# Mutations in an antibody Fv against a YlxR domain-containing protein

The target is a YlxR domain-containing protein from Nocardiaceae: MAAVEWTQAQHEPPVSTRSVRVEVPPSGPVRTCVGCRKRELAADLLRVVAHSSDEGGVAIVPDPRHRLPGRGAWLHPVQACLSTAERRRAFGRALRVSGKLDISALEHYIENRHEHS

The starting Fv, numbered sequentially along each chain, is: VH: EVQLVQSGAEVKKPGSSVKVSCKASGGSFIFAGYSWVRQAPGQGLEWMGGIIPLLEITNYAQKFQGRVTITADESTSTAYMELSSLRSEDTAVYYCARSNSFSSFTILSWGQGTLVTVSS VL: NFMLTQPHSVSESPGKTVTISCTRSSGSIRDGGVYWYQQRPGSAPTTVIYRGSNRPSGVPDRFSGSIDSSSNSASLTISGLKTEDEADYYCQSNDRKRLVLVFGGGTKLTVL

Predicted complex (target, then binder):
Amino acid sequence: MAAVEWTQAQHEPPVSTRSVRVEVPPSGPVRTCVGCRKRELAADLLRVVAHSSDEGGVAIVPDPRHRLPGRGAWLHPVQACLSTAERRRAFGRALRVSGKLDISALEHYIENRHEHS
Amino acid sequence: EVQLVQSGAEVKKPGSSVKVSCKASGGSFIFAGYSWVRQAPGQGLEWMGGIIPLLEITNYAQKFQGRVTITADESTSTAYMELSSLRSEDTAVYYCARSNSFSSFTILSWGQGTLVTVSS
Amino acid sequence: NFMLTQPHSVSESPGKTVTISCTRSSGSIRDGGVYWYQQRPGSAPTTVIYRGSNRPSGVPDRFSGSIDSSSNSASLTISGLKTEDEADYYCQSNDRKRLVLVFGGGTKLTVL
Repeated sequence: MAAVEWTQAQHEPPVSTRSVRVEVPPSGPVRTCVGCRKRELAADLLRVVAHSSDEGGVAIVPDPRHRLPGRGAWLHPVQACLSTAERRRAFGRALRVSGKLDISALEHYIENRHEHS
Repeated sequence: EVQLVQSGAEVKKPGSSVKVSCKASGGSFIFAGYSWVRQAPGQGLEWMGGIIPLLEITNYAQKFQGRVTITADESTSTAYMELSSLRSEDTAVYYCARSNSFSSFTILSWGQGTLVTVSS
Repeated sequence: NFMLTQPHSVSESPGKTVTISCTRSSGSIRDGGVYWYQQRPGSAPTTVIYRGSNRPSGVPDRFSGSIDSSSNSASLTISGLKTEDEADYYCQSNDRKRLVLVFGGGTKLTVL
């Protein structure tokens, strides 16, 4: 085992080149979390949509693959933001739906994501 | 109308695992939910768990948590159920079931069933 | 979770009407939904009622479903009984919050 040749051959990269890369702008679209209201890259948020439930109501379901049609809202996939959005009734306003909303699928998705992440 | 064709009967030894497949045809694979339901000889229907592939949601009955794994392969339109640490009481017919909704609650199509026999 | 209780067996003569009950032990049966399955001997189940009272395509209108919220129960009614109706019948209701399906114990229908 040679713990050897990381010798003195280190050159600091030119500061001007790296300093330009230090402030790389966000890549991709920016969205607002409906829970905490902070703006994030869409890639860091979970898209959710309203969907007609089997039981005749409206469900708010996760759309992690961005494949569901219709109006979407964006949420940090954490319990704190889910709870805040529910308390503020933010899903109804953002998705333009009314009445009692079923968030059970979304709640389950967020809980399982934490368990396996 | 959707058809569900399951893999053939299996004979397994205690302690092993079984993986049953369920190929869907005649409808959208991903705009659906899939459940696995078993029936021991002379017994009723027992829900084991389900998957909603497009939502990336999987859920299991508490009785099977830790022993069952349900997956889906979009490229082959096939759902799978794997049950590990098999015991003789796992001898049953295993059915796949399909809903045309994202909740898996409304079962409209059933597979033909797969007999799994666990014996030493 | 909750239980769904069905009679173990029912019987009736051809041409008559039978009702099979399904009672939920806790939580609203209406909110959980009600589904009914027929299973003939040696066959896979088939869906005869979904979401309380709806029939899939191909299911005769002599099969009907109803919900009684006051007794927290549901009923499958089969009128004009035929010998081919002899089967086991299972109800289902759901725990929507936990995304869990529960089946009743099943009812054997004999057509005499």

All structures and binding effects described here are inferred by computation, not observed experimentally.

## VH I30W + L55W

In CDR-H1, I30 grazes target R67, while L55 in CDR-H2 rests against target V61 and P62. One would expect this mutant to bind more weakly than the starting design, which remains the incumbent. No reliable pose emerges, so contacts cannot explain the loss, although tryptophan may be too bulky at either site.

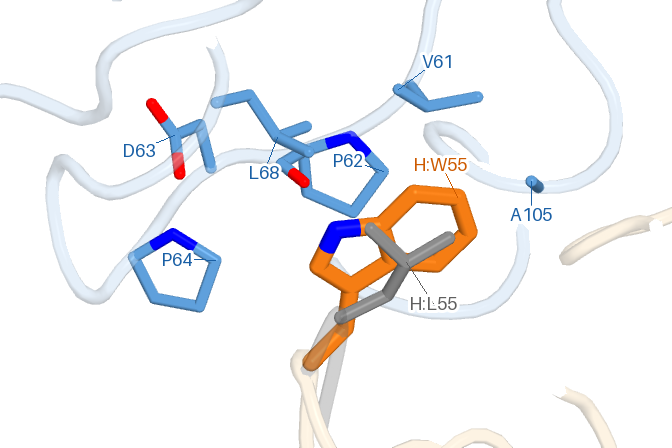
VH L55W is overlaid on the earlier pose near target V61, P62 and L68, with the old side chain gray, the new one orange and target residues blue. Throughout, dashed lines are the polar contacts of just the one model drawn; the text counts only contacts that most of the models share.

## VH T106D

T106 in CDR-H3 hydrogen-bonds to target D54. With T106D, predicted affinity is essentially neither gained nor lost, and the incumbent stays. The aspartate finds no stable partner, perhaps repelled by target D54. The pose shifts, and new contacts, including VH F31 with target H51, may offset those lost.

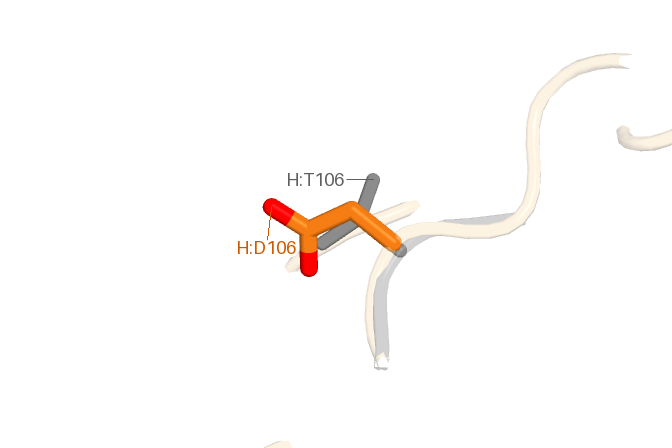
VH T106D is shown with the old binder overlaid on the new pose and no target residue close enough to draw.

## VH P53M + L54R

Within CDR-H2, P53 brushes target R65 and L54 lies against target R67 and L68. The mutant is predicted to underperform the incumbent by a wide margin and is dropped. Its pose is uncertain. The target's arginines could repel the new one, or losing proline could reshape the loop.

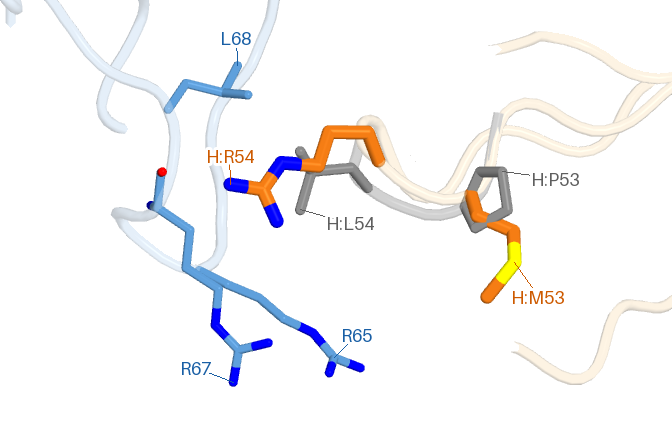
VH P53M + L54R is shown with target R65, R67 and L68.

## VH F105Y + VL G32R

VH F105 in CDR-H3 and VL G32 in CDR-L1 lightly touch target D54 and E55, respectively. With both mutations, the complex is expected to form about as readily, and the incumbent stands. The pose differs and neither new residue holds a contact, suggesting that these positions contribute little here.

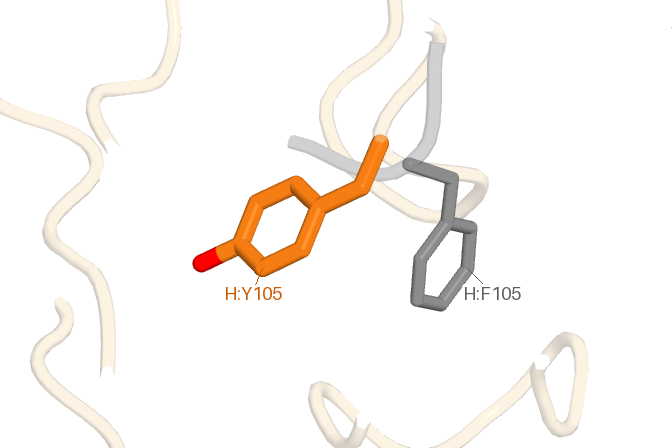
VH F105Y is shown with the old binder superposed on the new pose and no target residue in range.

## VH S101D

S101 in CDR-H3 hydrogen-bonds to target D54. The computed verdict on S101D is strongly beneficial, making this mutant the incumbent. The aspartate bonds to target H51 instead. A carboxylate is a good acceptor for histidine's ring NH, which may outweigh the cost of lying near the acidic target D54.

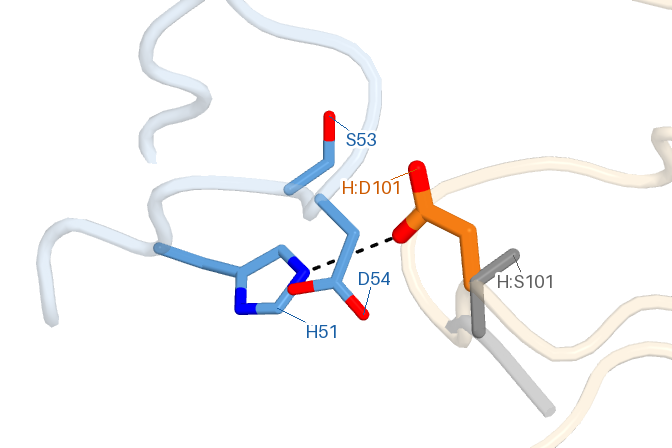
VH S101D is shown with target H51, S53 and D54.

## VH A32G + VL L101V

Neither VH A32 in CDR-H1 nor VL L101 in CDR-L3 steadily contacts the target. Against the incumbent, the pair is predicted to lose on binding and is set aside. The smaller residues also make no stable contact, but the pose shifts, separating VH L54 from target R67 and VH L55 from target V61. The effect is probably indirect.

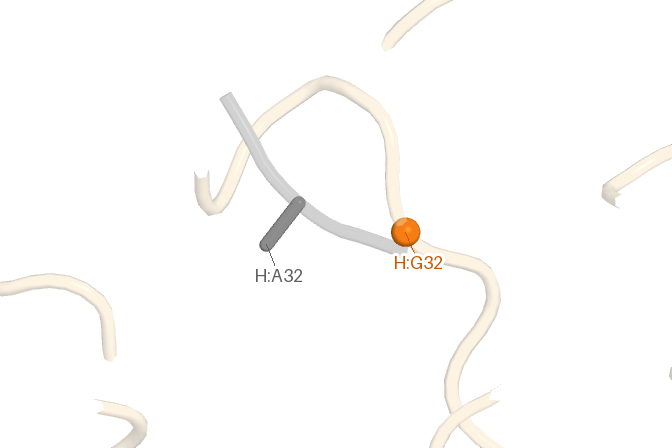
VH A32G is shown with no target residue near enough to draw.

## VH N59D + F102L

N59 in CDR-H2 touches and hydrogen-bonds to target H108, while F102 in CDR-H3 sits against target H51 and L68. One would expect far weaker binding from this mutant, so the incumbent holds. VH D59 loses its partner, and VH L102 meets target A105 in a shifted pose. The amide, the aromatic ring or both may matter.

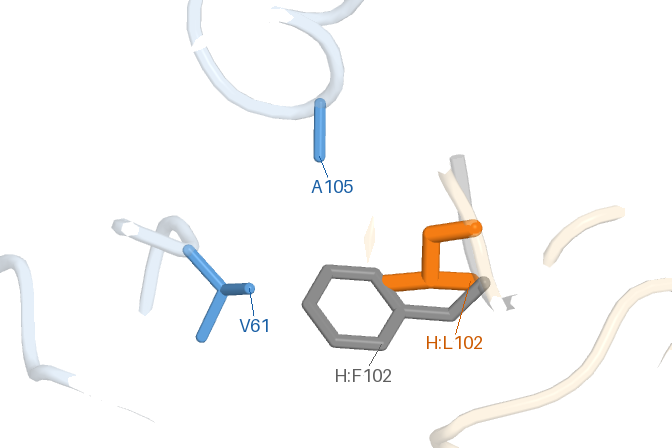
VH F102L is shown with target V61 and A105, the old binder overlaid on the new pose.

## VH S104T

VH S104 in CDR-H3 has no lasting target contact. As a result of S104T, much predicted affinity is lost, and the incumbent is unchanged. Threonine has no steady partner either, yet the pose is different. Its branching might alter the loop, but local contacts offer no explanation.

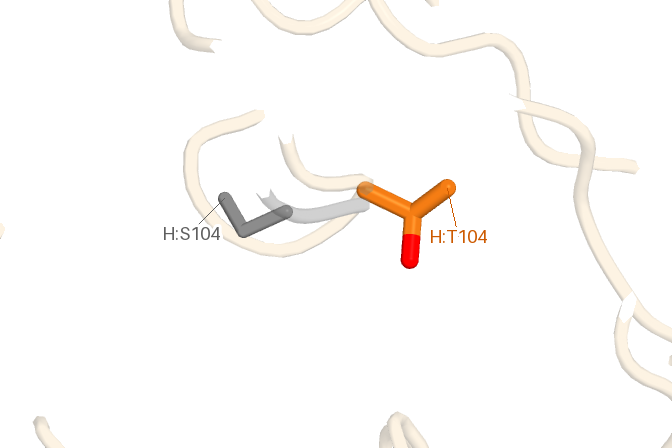
VH S104T is shown with the old binder placed on the new pose and no target residue nearby.

## VH L54H + VL R51Y

VH L54 in CDR-H2 contacts target R67 and L68, and VL R51 in CDR-L2 leans on target E55. The mutant is modelled to fall far short of the incumbent and is discarded. Both replacements keep those partners, and histidine adds contact with target R65 and a hydrogen bond to target D63. However, VH L55, E56 and I57 lose their packing against target V61, P64 and P62, respectively, which plausibly outweighs the additions.

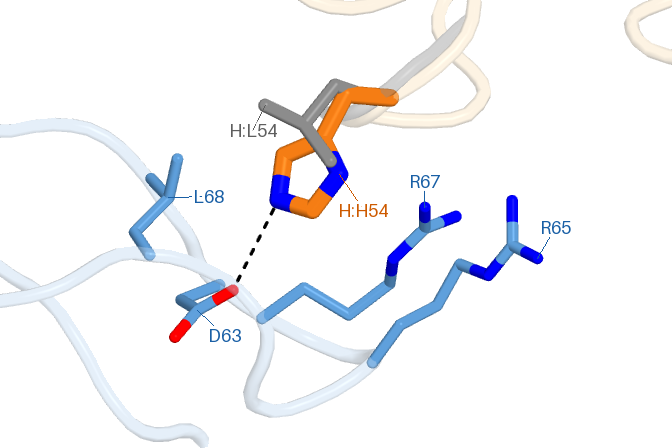
VH L54H is shown with target D63, R65, R67 and L68.

## VL L101V

VL L101, the CDR-L3 residue without a steady target contact, now changes alone. The complex is expected to form less readily, so leucine stays. Valine gains no partner, while the pose shifts and VH L54 and L55 lose contacts. Leucine may support the binding loops from within, and its replacement could account for the earlier loss alongside VH A32G.

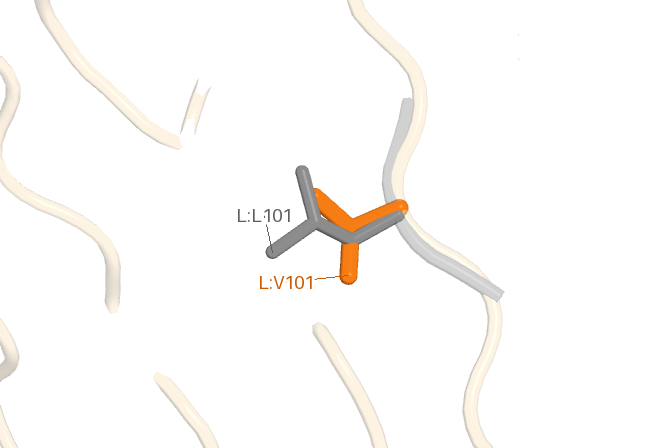
VL L101V is shown with the old binder overlaid on the new pose and no target residue within reach.

## VH F31N + S104T

F31 in CDR-H1 grazes target L68, whereas VH S104 in CDR-H3 has no stable partner. The pair is computed to be beneficial and becomes the incumbent. Neither new residue steadily touches the target. Elsewhere, VL L99 gains contact with target S104, and VH D101 loses its bond to target H51, changes that hardly explain the gain. Since S104T alone is strongly unfavorable on the same background, F31N appears to help, at least alongside threonine.

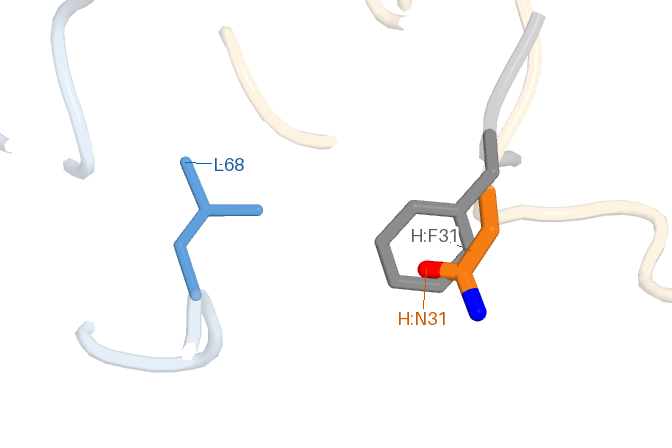
VH F31N is shown with target L68.

## VH L55N + F102Y

L55 in CDR-H2 covers target V61 and P62, and F102 in CDR-H3 meets target H51 and L68. Against the incumbent, this mutant loses heavily on predicted binding and is not kept. No dependable pose is available to explain why, but both mutations add polar groups where nonpolar packing may be preferred.

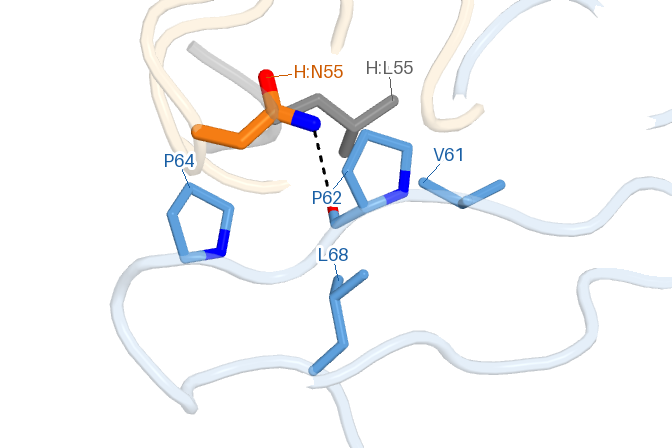
VH L55N is shown with target V61, P62, P64 and L68.

## VH L55I + D101S

L55 in CDR-H2 still contacts target V61 and P62, while D101 in CDR-H3 now only brushes target H51. One would expect this mutant to bind much more weakly, and the incumbent remains. Isoleucine keeps target P62 but loses V61, and serine bonds again to target D54. Reversing the favorable S101D probably contributes, though isoleucine's shape may too.

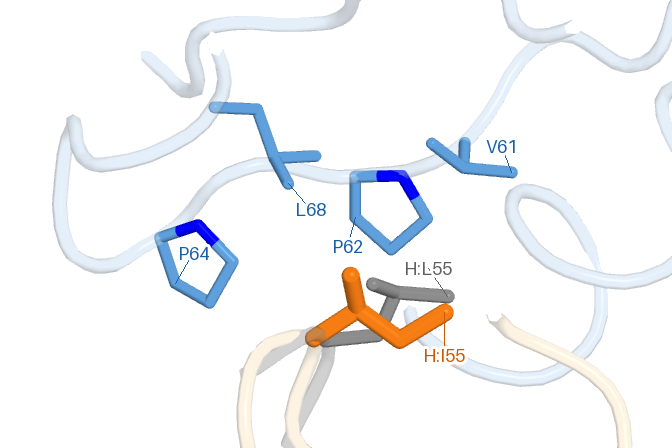
VH L55I is shown with target V61, P62, P64 and L68.

## VH L54V + VL K97R

VH L54 in CDR-H2 rests against target R67 and L68, and VL K97 in CDR-L3 skims target S104. With these mutations, predicted affinity is lost, so neither is retained. Valine keeps both partners, and arginine only grazes target S104 and E107. The shorter valine may pack less snugly, but the contacts leave the cause open.

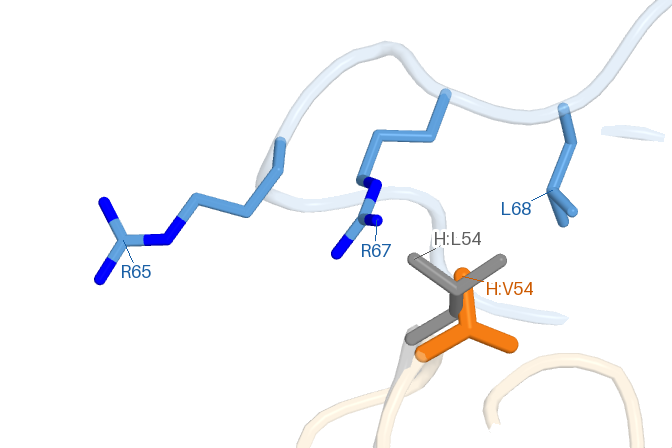
VH L54V is shown with target R65, R67 and L68.

## VH T106N + VL N94F

VH T106 in CDR-H3 now lightly touches target D54, and VL N94 in CDR-L3 has no steady contact. The mutant is predicted to outperform the incumbent and replaces it. VH N106 hydrogen-bonds to target E55, while VL F94 has no stable target partner. VH D101 gains bonds to target H51, S53 and the D54 backbone, although VL L99 leaves target S104. This polar network may underlie the gain, but neither mutation is tested alone.

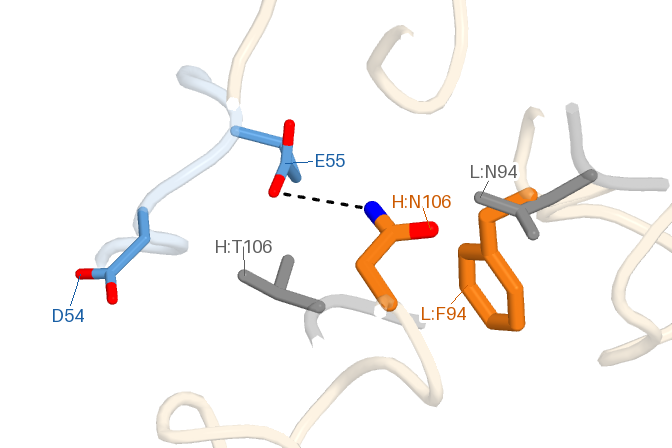
VH T106N + VL N94F is shown with target D54 and E55.

## VH F31N + S101D + S104T + T106N + VL N94F

The best design of the series combines these mutations and is predicted to bind far better than the start: VH: EVQLVQSGAEVKKPGSSVKVSCKASGGSFINAGYSWVRQAPGQGLEWMGGIIPLLEITNYAQKFQGRVTITADESTSTAYMELSSLRSEDTAVYYCARSNDFSTFNILSWGQGTLVTVSS VL: NFMLTQPHSVSESPGKTVTISCTRSSGSIRDGGVYWYQQRPGSAPTTVIYRGSNRPSGVPDRFSGSIDSSSNSASLTISGLKTEDEADYYCQSFDRKRLVLVFGGGTKLTVL

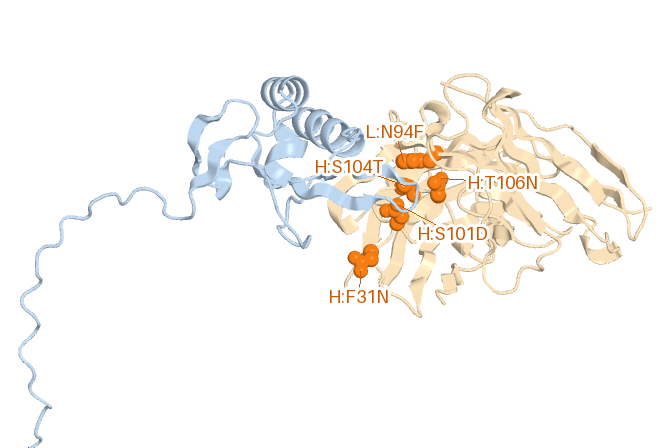
The final complex shows the target in pale blue, the binder in pale orange and side chains differing from the start as orange spheres.

The predictions favor an interface carried largely by CDR-H2 and CDR-H3. Its nonpolar packing uses leucine at VH 54 against target R67 and L68, leucine at VH 55 against target V61 and P62, VH I57 against target P62 and A105, and aromatic VH F102 against target H51 and L68.

The clearest single preference is aspartate at VH 101, accepting hydrogen bonds around target H51. Amides at VH 59 and 106 bond to target H108 and E55, respectively, and VL Y35 and R51 engage the target's D54–E55 loop. Modelled salt bridges, untested by mutation, join VH E56 to target R65, VH E74 to target R67 and VL R96 to target D102.

The predictions disfavor every mutant that replaces VH L54, L55 or F102, although each carries a second mutation. They also argue against shortening VL L101 to valine or introducing VH S104T without F31N, so even positions that lack target contacts call for care.